The target was a bacterial GIY-YIG domain-containing protein. Its site combined a strand with neighbouring helices and loops, and was rich in basic and aromatic side chains.

Target sequence: MFFVYILQSVRRKRFYIGVSANVGKRLQEHNAGYTKSTKPYRPWRLIYSEAHPSKTKASKREWHLKHPAGYLEKRSIIEQYAQ

Starting minibinder, 94 residues: MPISERDRRIVDRAARGFRRLARVARRGLGPGARAEVLYAAVWRIQETFKALGVSAEAAREFFRRAERAVRDDEQSLADVEMLATNYFDELENQ

Predicted starting complex, target first:
Amino acid sequence: MFFVYILQSVRRKRFYIGVSANVGKRLQEHNAGYTKSTKPYRPWRLIYSEAHPSKTKASKREWHLKHPAGYLEKRSIIEQYAQ
Amino acid sequence: MPISERDRRIVDRAARGFRRLARVARRGLGPGARAEVLYAAVWRIQETFKALGVSAEAAREFFRRAERAVRDDEQSLADVEMLATNYFDELENQ
């Protein structure tokens, strides 16, 4: 199983979308500062995840949510789950 | 730290175009339509940067200017910041 997940920065109004087989471990890596792009906005909190049967399907879903065609859906998810 | 003259021209043109679009959209569109238009514009610009091989330093300058252009538009600022985070994460993983 692979998950498309969304993080919210605790201190900033900032969001991040990623794909991982282990979201808990990936979140720990983000908060430990192992990812240059997310390091300045730590700490991060997991607000949403969805399961997919393969990395390919999860990656397609991630791309859709980042693309303008998926913008309204992504915004709706963020609005529903943001803390 | 130094941005090439080529990349400076590409970024300057994109940032000026985005600033003008943000001004026009703020006056002419409701908040929802404005957010969609500005999101799509930044998406196309970042795809152009990838296609042309614009340096990370130059792309960072564009995002800084884009954030400034929408600083009073809460939704669009959040959108630009998210697109920037995604963009640099993708560069790190390539």

The binder used helix 2 to cover the target around K66, P68 and Y71, while helix 4 ran along target residues K13 to I17 and reached K36 and S37. However plausible they look, all structures and binding effects here were computed, not measured.

The first mutant combined Y39→D, E81→M and M82→Y. Binder Y39 had lain against target K66, P68, Y71 and K74, E81 had paired with target R12 and R14, and M82 had nestled among target F15, I17, K74 and I78. Predicted binding worsened sharply against the starting design, which stayed the baseline. No reliable pose emerged, so disrupted packing at 39 and 82 was only a guess.

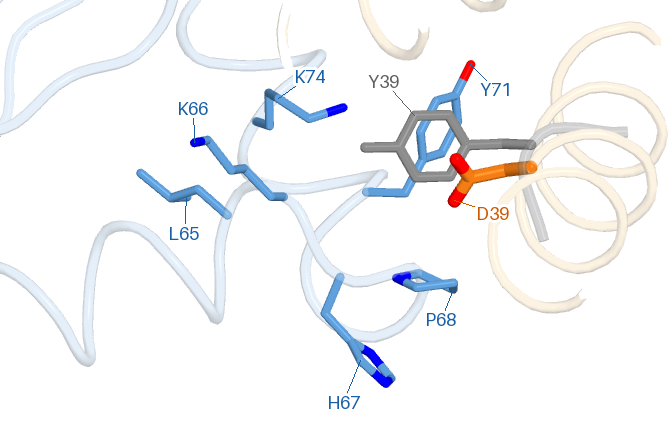
Y39→D laid onto the earlier pose near target K66, P68, Y71 and K74, with the old side chain gray, the new one orange and target residues blue. Throughout, dashed lines are the polar contacts of just the one model drawn; the description keeps to bonds found in a majority of the models.

Next came E36→Q, A78→L and N93→R. Binder E36 had touched target Y71 and L72, A78 had touched target K13, and N93 had no steady partner. Together they shifted predicted binding favorably, and this mutant became the baseline. Q36 kept the same neighbours, L78 reached target F15 as well, and R93 hydrogen-bonded to target Y16 despite the like charge of target R26 nearby. Either new contact could have helped, but no substitution was tested alone.

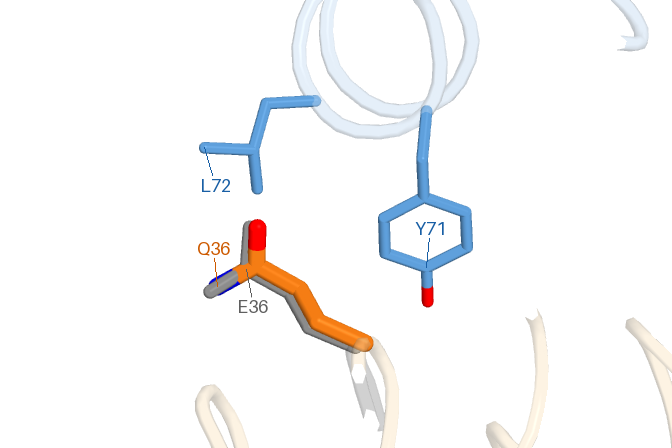
E36→Q beside target Y71 and L72.

Another mutant carried D79→L, F88→M and E92→L. Binder D79 had hydrogen-bonded to target Y71, F88 had grazed target S37, and E92 had bonded to the target backbone at K36 and S37. This sequence was predicted to bind far more loosely. Both leucines kept some contact but could not make those hydrogen bonds, a likely cost, while M88 still only brushed S37.

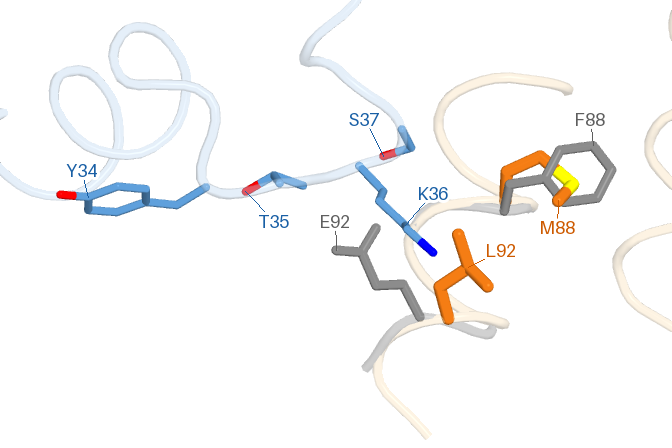
E92→L and F88→M near target T35, K36 and S37.

W43→T, N86→Q and R93→E went in together. Binder W43 had spanned target W63, K66, H67 and P68, N86 had touched K66, and R93 had bonded to target Y16. For this trio, the prediction was much looser binding. T43 reached only P68, Q86 stayed against K66, and E93 had no steady partner. Losing the broad indole surface probably contributed, as may the lost arginine bond.

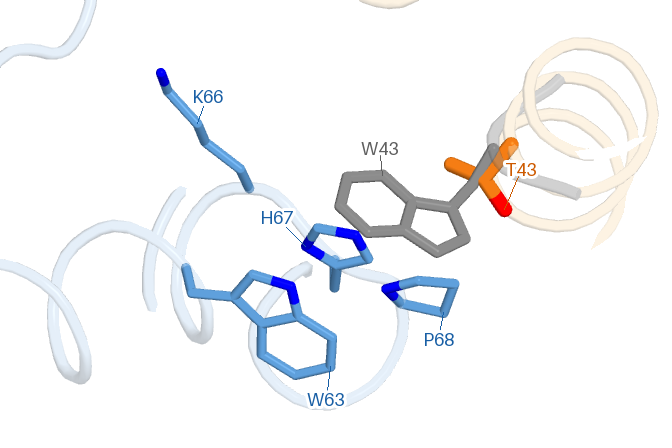
W43→T with target W63, K66, H67 and P68.

R23→E reversed a charge on binder helix 1, where the arginine had no lasting target contact. Predicted binding held, and the baseline stayed. The glutamate found no partner either, presumably being too far from the interface to matter.

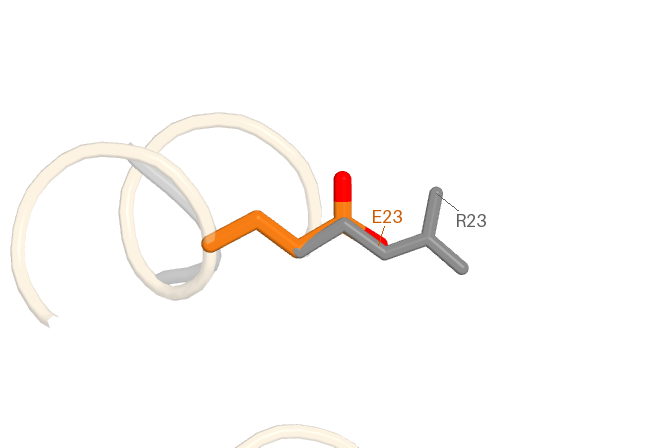
R23→E, with no target residue close enough to draw.

Y39→F removed the binder hydroxyl that had bonded to target K74 and the K66 backbone. Placed in the baseline, it left modelled binding about where it was, and was not kept. The ring still rested on target P68 and Y71, suggesting that aromatic packing mattered more here than the hydrogen bonds.

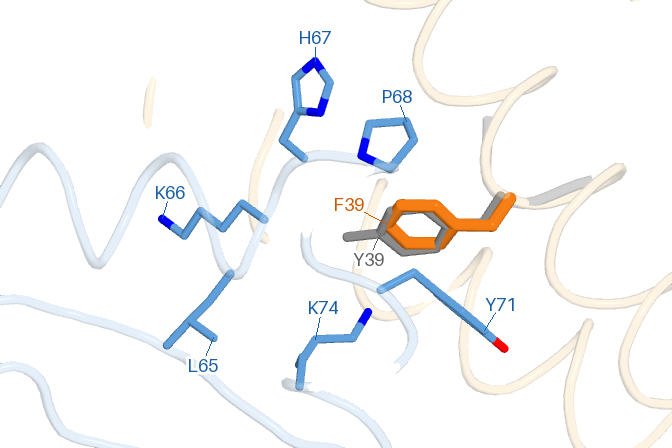
Y39→F among target K66, P68, Y71 and K74.

D89→A trimmed a helix 4 aspartate that had hydrogen-bonded to target Y16 and S37. The resulting sequence was predicted to bind more tightly and became the baseline. Alanine still touched Y16, and the backbone of binder T85 gained a hydrogen bond to S37. Perhaps the carboxylate had cost more to strip of water than its bonds repaid, or the smaller side chain let the helix settle better.

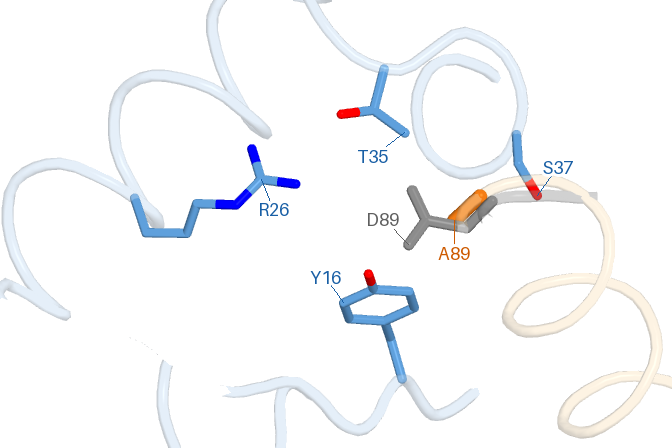
D89→A near target Y16, R26, T35 and S37.

E74→D shortened the binder acid that had formed a salt bridge with target K13. This mutant was predicted to bind much like the baseline, which stood. Aspartate made no steady contact, so the bridge was probably worth little, as is common for exposed ion pairs.

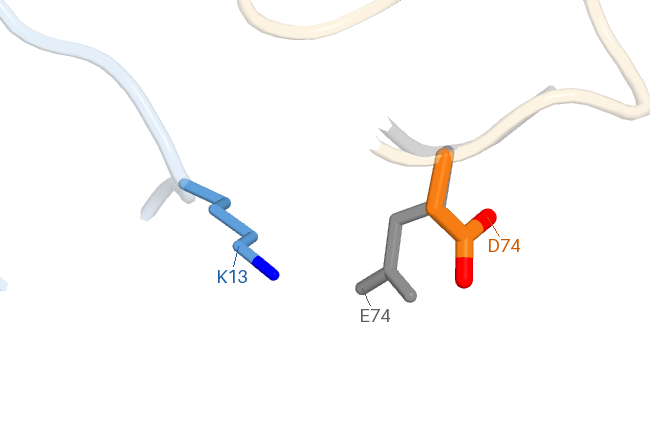
E74→D beside target K13.

S76→A changed a helix 4 serine with no steady target partner. Computed binding held, and the substitution was not retained. Alanine also stayed out of contact, which likely explained the indifference.

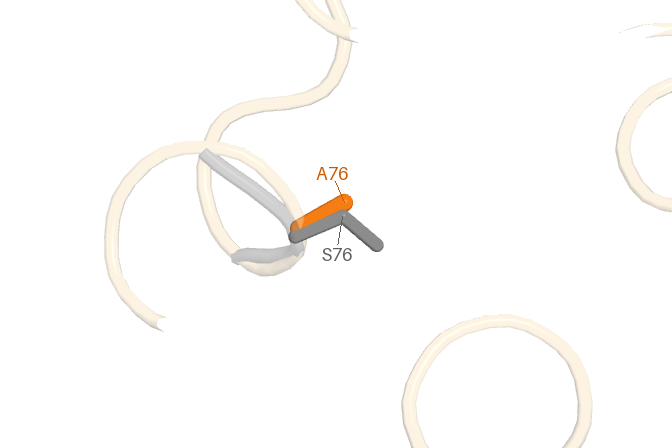
S76→A, with no target residue within drawing range.

Q75→D, T85→E and A89→E added three acids to helix 4. Binder Q75 had touched target R75, T85 had met target S37 and T38, and A89 had sat on target Y16. The combination shifted predicted binding unfavorably. Yet D75 formed salt bridges with target K13 and R75, E85 engaged target R14 and Y41, and E89 bonded to Y16 and S37. Desolvating these acids may have outweighed their new bonds, consistent with D89→A, and binder Y39 and M82 also lost contact with target K74.

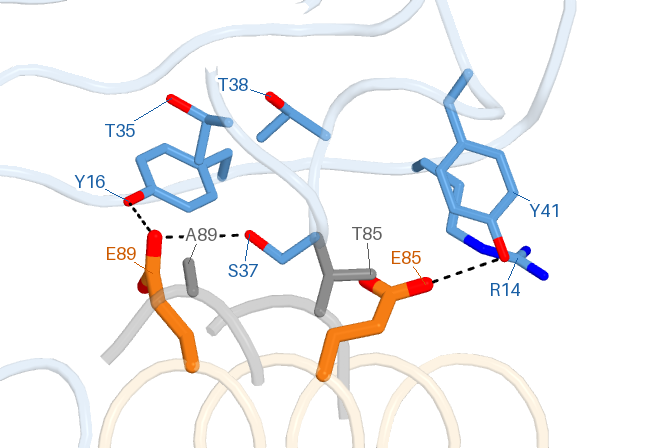
T85→E and A89→E near target R14, Y16, S37 and Y41.

A35→Q enlarged a helix 2 residue that had leaned on target Y71. The sequence was predicted to bind with roughly unchanged tightness, so alanine stayed. Glutamine swapped that contact for a hydrogen bond to target R75, apparently an even trade.

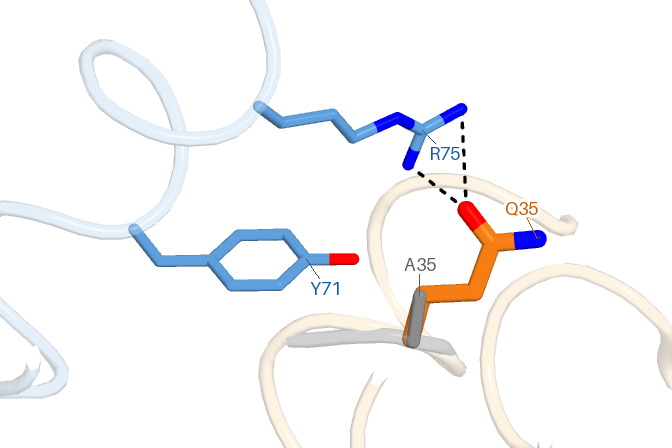
A35→Q with target Y71 and R75.

Q75→R, L78→A and T85→F followed. Binder Q75 had contacted target R75, L78 had covered target K13 and F15, and T85 had adjoined target S37 and T38. Here the prediction was far looser binding. The new arginine faced the like charge of target R75, A78 touched only target R14, and binder R93 lost its bond to target Y16. F85 spread across target Y16, S37, T38, Y41 and W44, but its bulk may have displaced the helix. Repulsion and lost leucine packing were equally plausible causes.

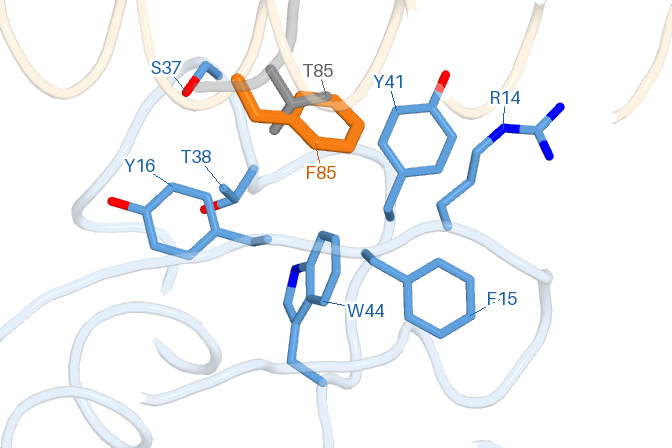
T85→F among target Y16, S37, T38, Y41 and W44.

W43→L replaced only the binder tryptophan lying across target W63, K66, H67 and P68. Predicted binding worsened. Leucine kept H67 and P68 but missed the other two, and binder Y39 slipped off P68. Hydrophobicity alone seemed insufficient for a patch that suited a wide, flat ring.

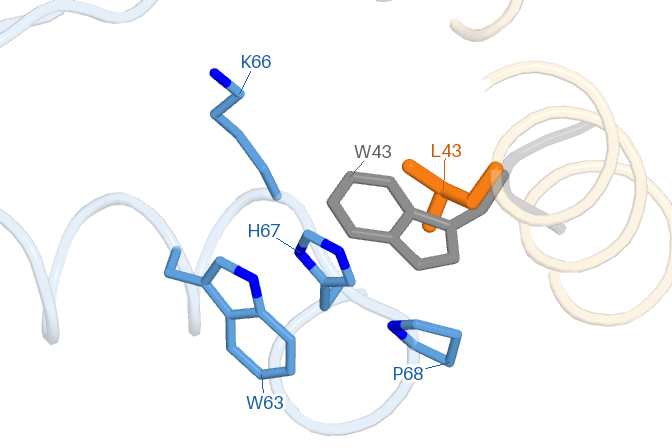
W43→L against target W63, K66, H67 and P68.

E81→Y, L83→W and E92→Q were tried together. Binder E81 had paired with target R14, L83 had skimmed target K66, and E92 had bonded to the target backbone at K36 and S37. They shifted modelled binding very unfavorably. With no dependable pose, contacts could not explain the result, although lost acids and added bulk were both candidates.

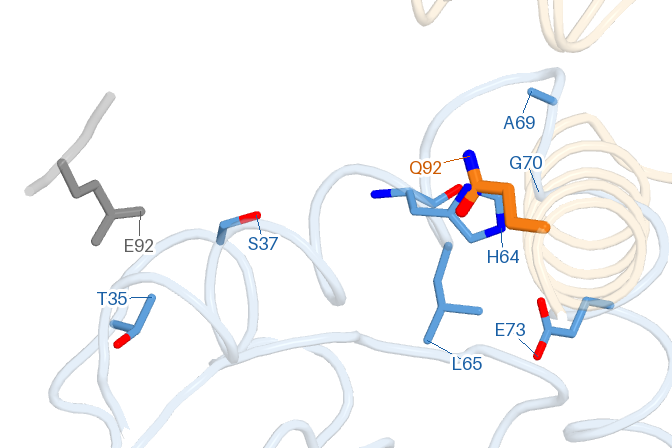
E92→Q laid onto the earlier pose, with target residues including T35, S37, H64 and L65.

E74→G removed the binder side chain that had paired with target K13. The sequence was expected to bind about as tightly as before, and the baseline stood. Glycine made no steady contact, again suggesting a dispensable salt bridge.

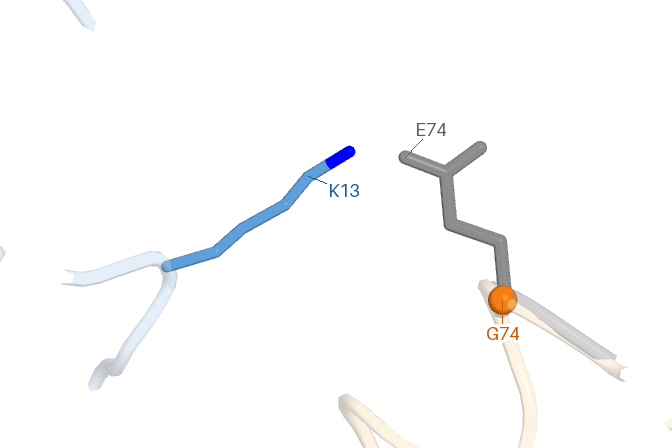
E74→G near target K13.

E74→W, D79→F and L83→Y put three aromatics on helix 4. Binder E74 had paired with target K13, D79 had bonded to target Y71, and L83 had lightly touched target K66. This mutant was predicted to bind much more loosely. W74 hardly reached K13, Y83 bonded to the K66 backbone, and F79 lay against target Y71 and R75 without the hydrogen bond. Binder A35 also lost Y71, just as in the mutant containing D79→L. That parallel hinted that D79 helped position Y71, though it was never changed alone.

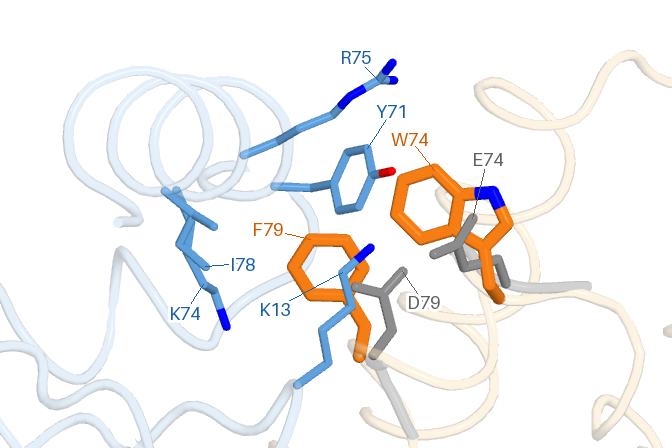
D79→F and E74→W near target K13, Y71, K74 and R75.

The best design overall carried E36→Q, A78→L, D89→A and N93→R. It was predicted to bind far better than the start, with a confidently modelled interface.

Final sequence: MPISERDRRIVDRAARGFRRLARVARRGLGPGARAQVLYAAVWRIQETFKALGVSAEAAREFFRRAERAVRDDEQSLLDVEMLATNYFAELERQ

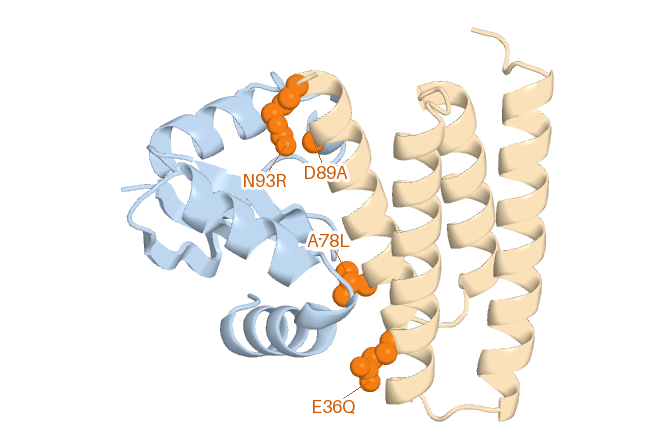
The final complex, with the target pale blue, the binder pale orange and side chains that differ from the start as orange spheres.

On binder helix 2, the predictions favored tryptophan at 43 across target W63 and K66 to P68, and accepted either tyrosine or phenylalanine at 39. On helix 4, the clearest preference was for alanine over aspartate at 89, against target Y16. Evidence from combined substitutions also favored leucine at 78 and methionine at 82 near target F15, threonine at 85, and arginine at 93. With the same caveat, it supported keeping binder D79, E81 and E92 facing target Y71, R14 and the K36–S37 backbone, respectively.

Binder positions 23, 35, 74 and 76 tolerated the single substitutions tried. The predictions argued against shrinking W43, loading helix 4 with bulky aromatics, or adding several acids simply because the target site was basic.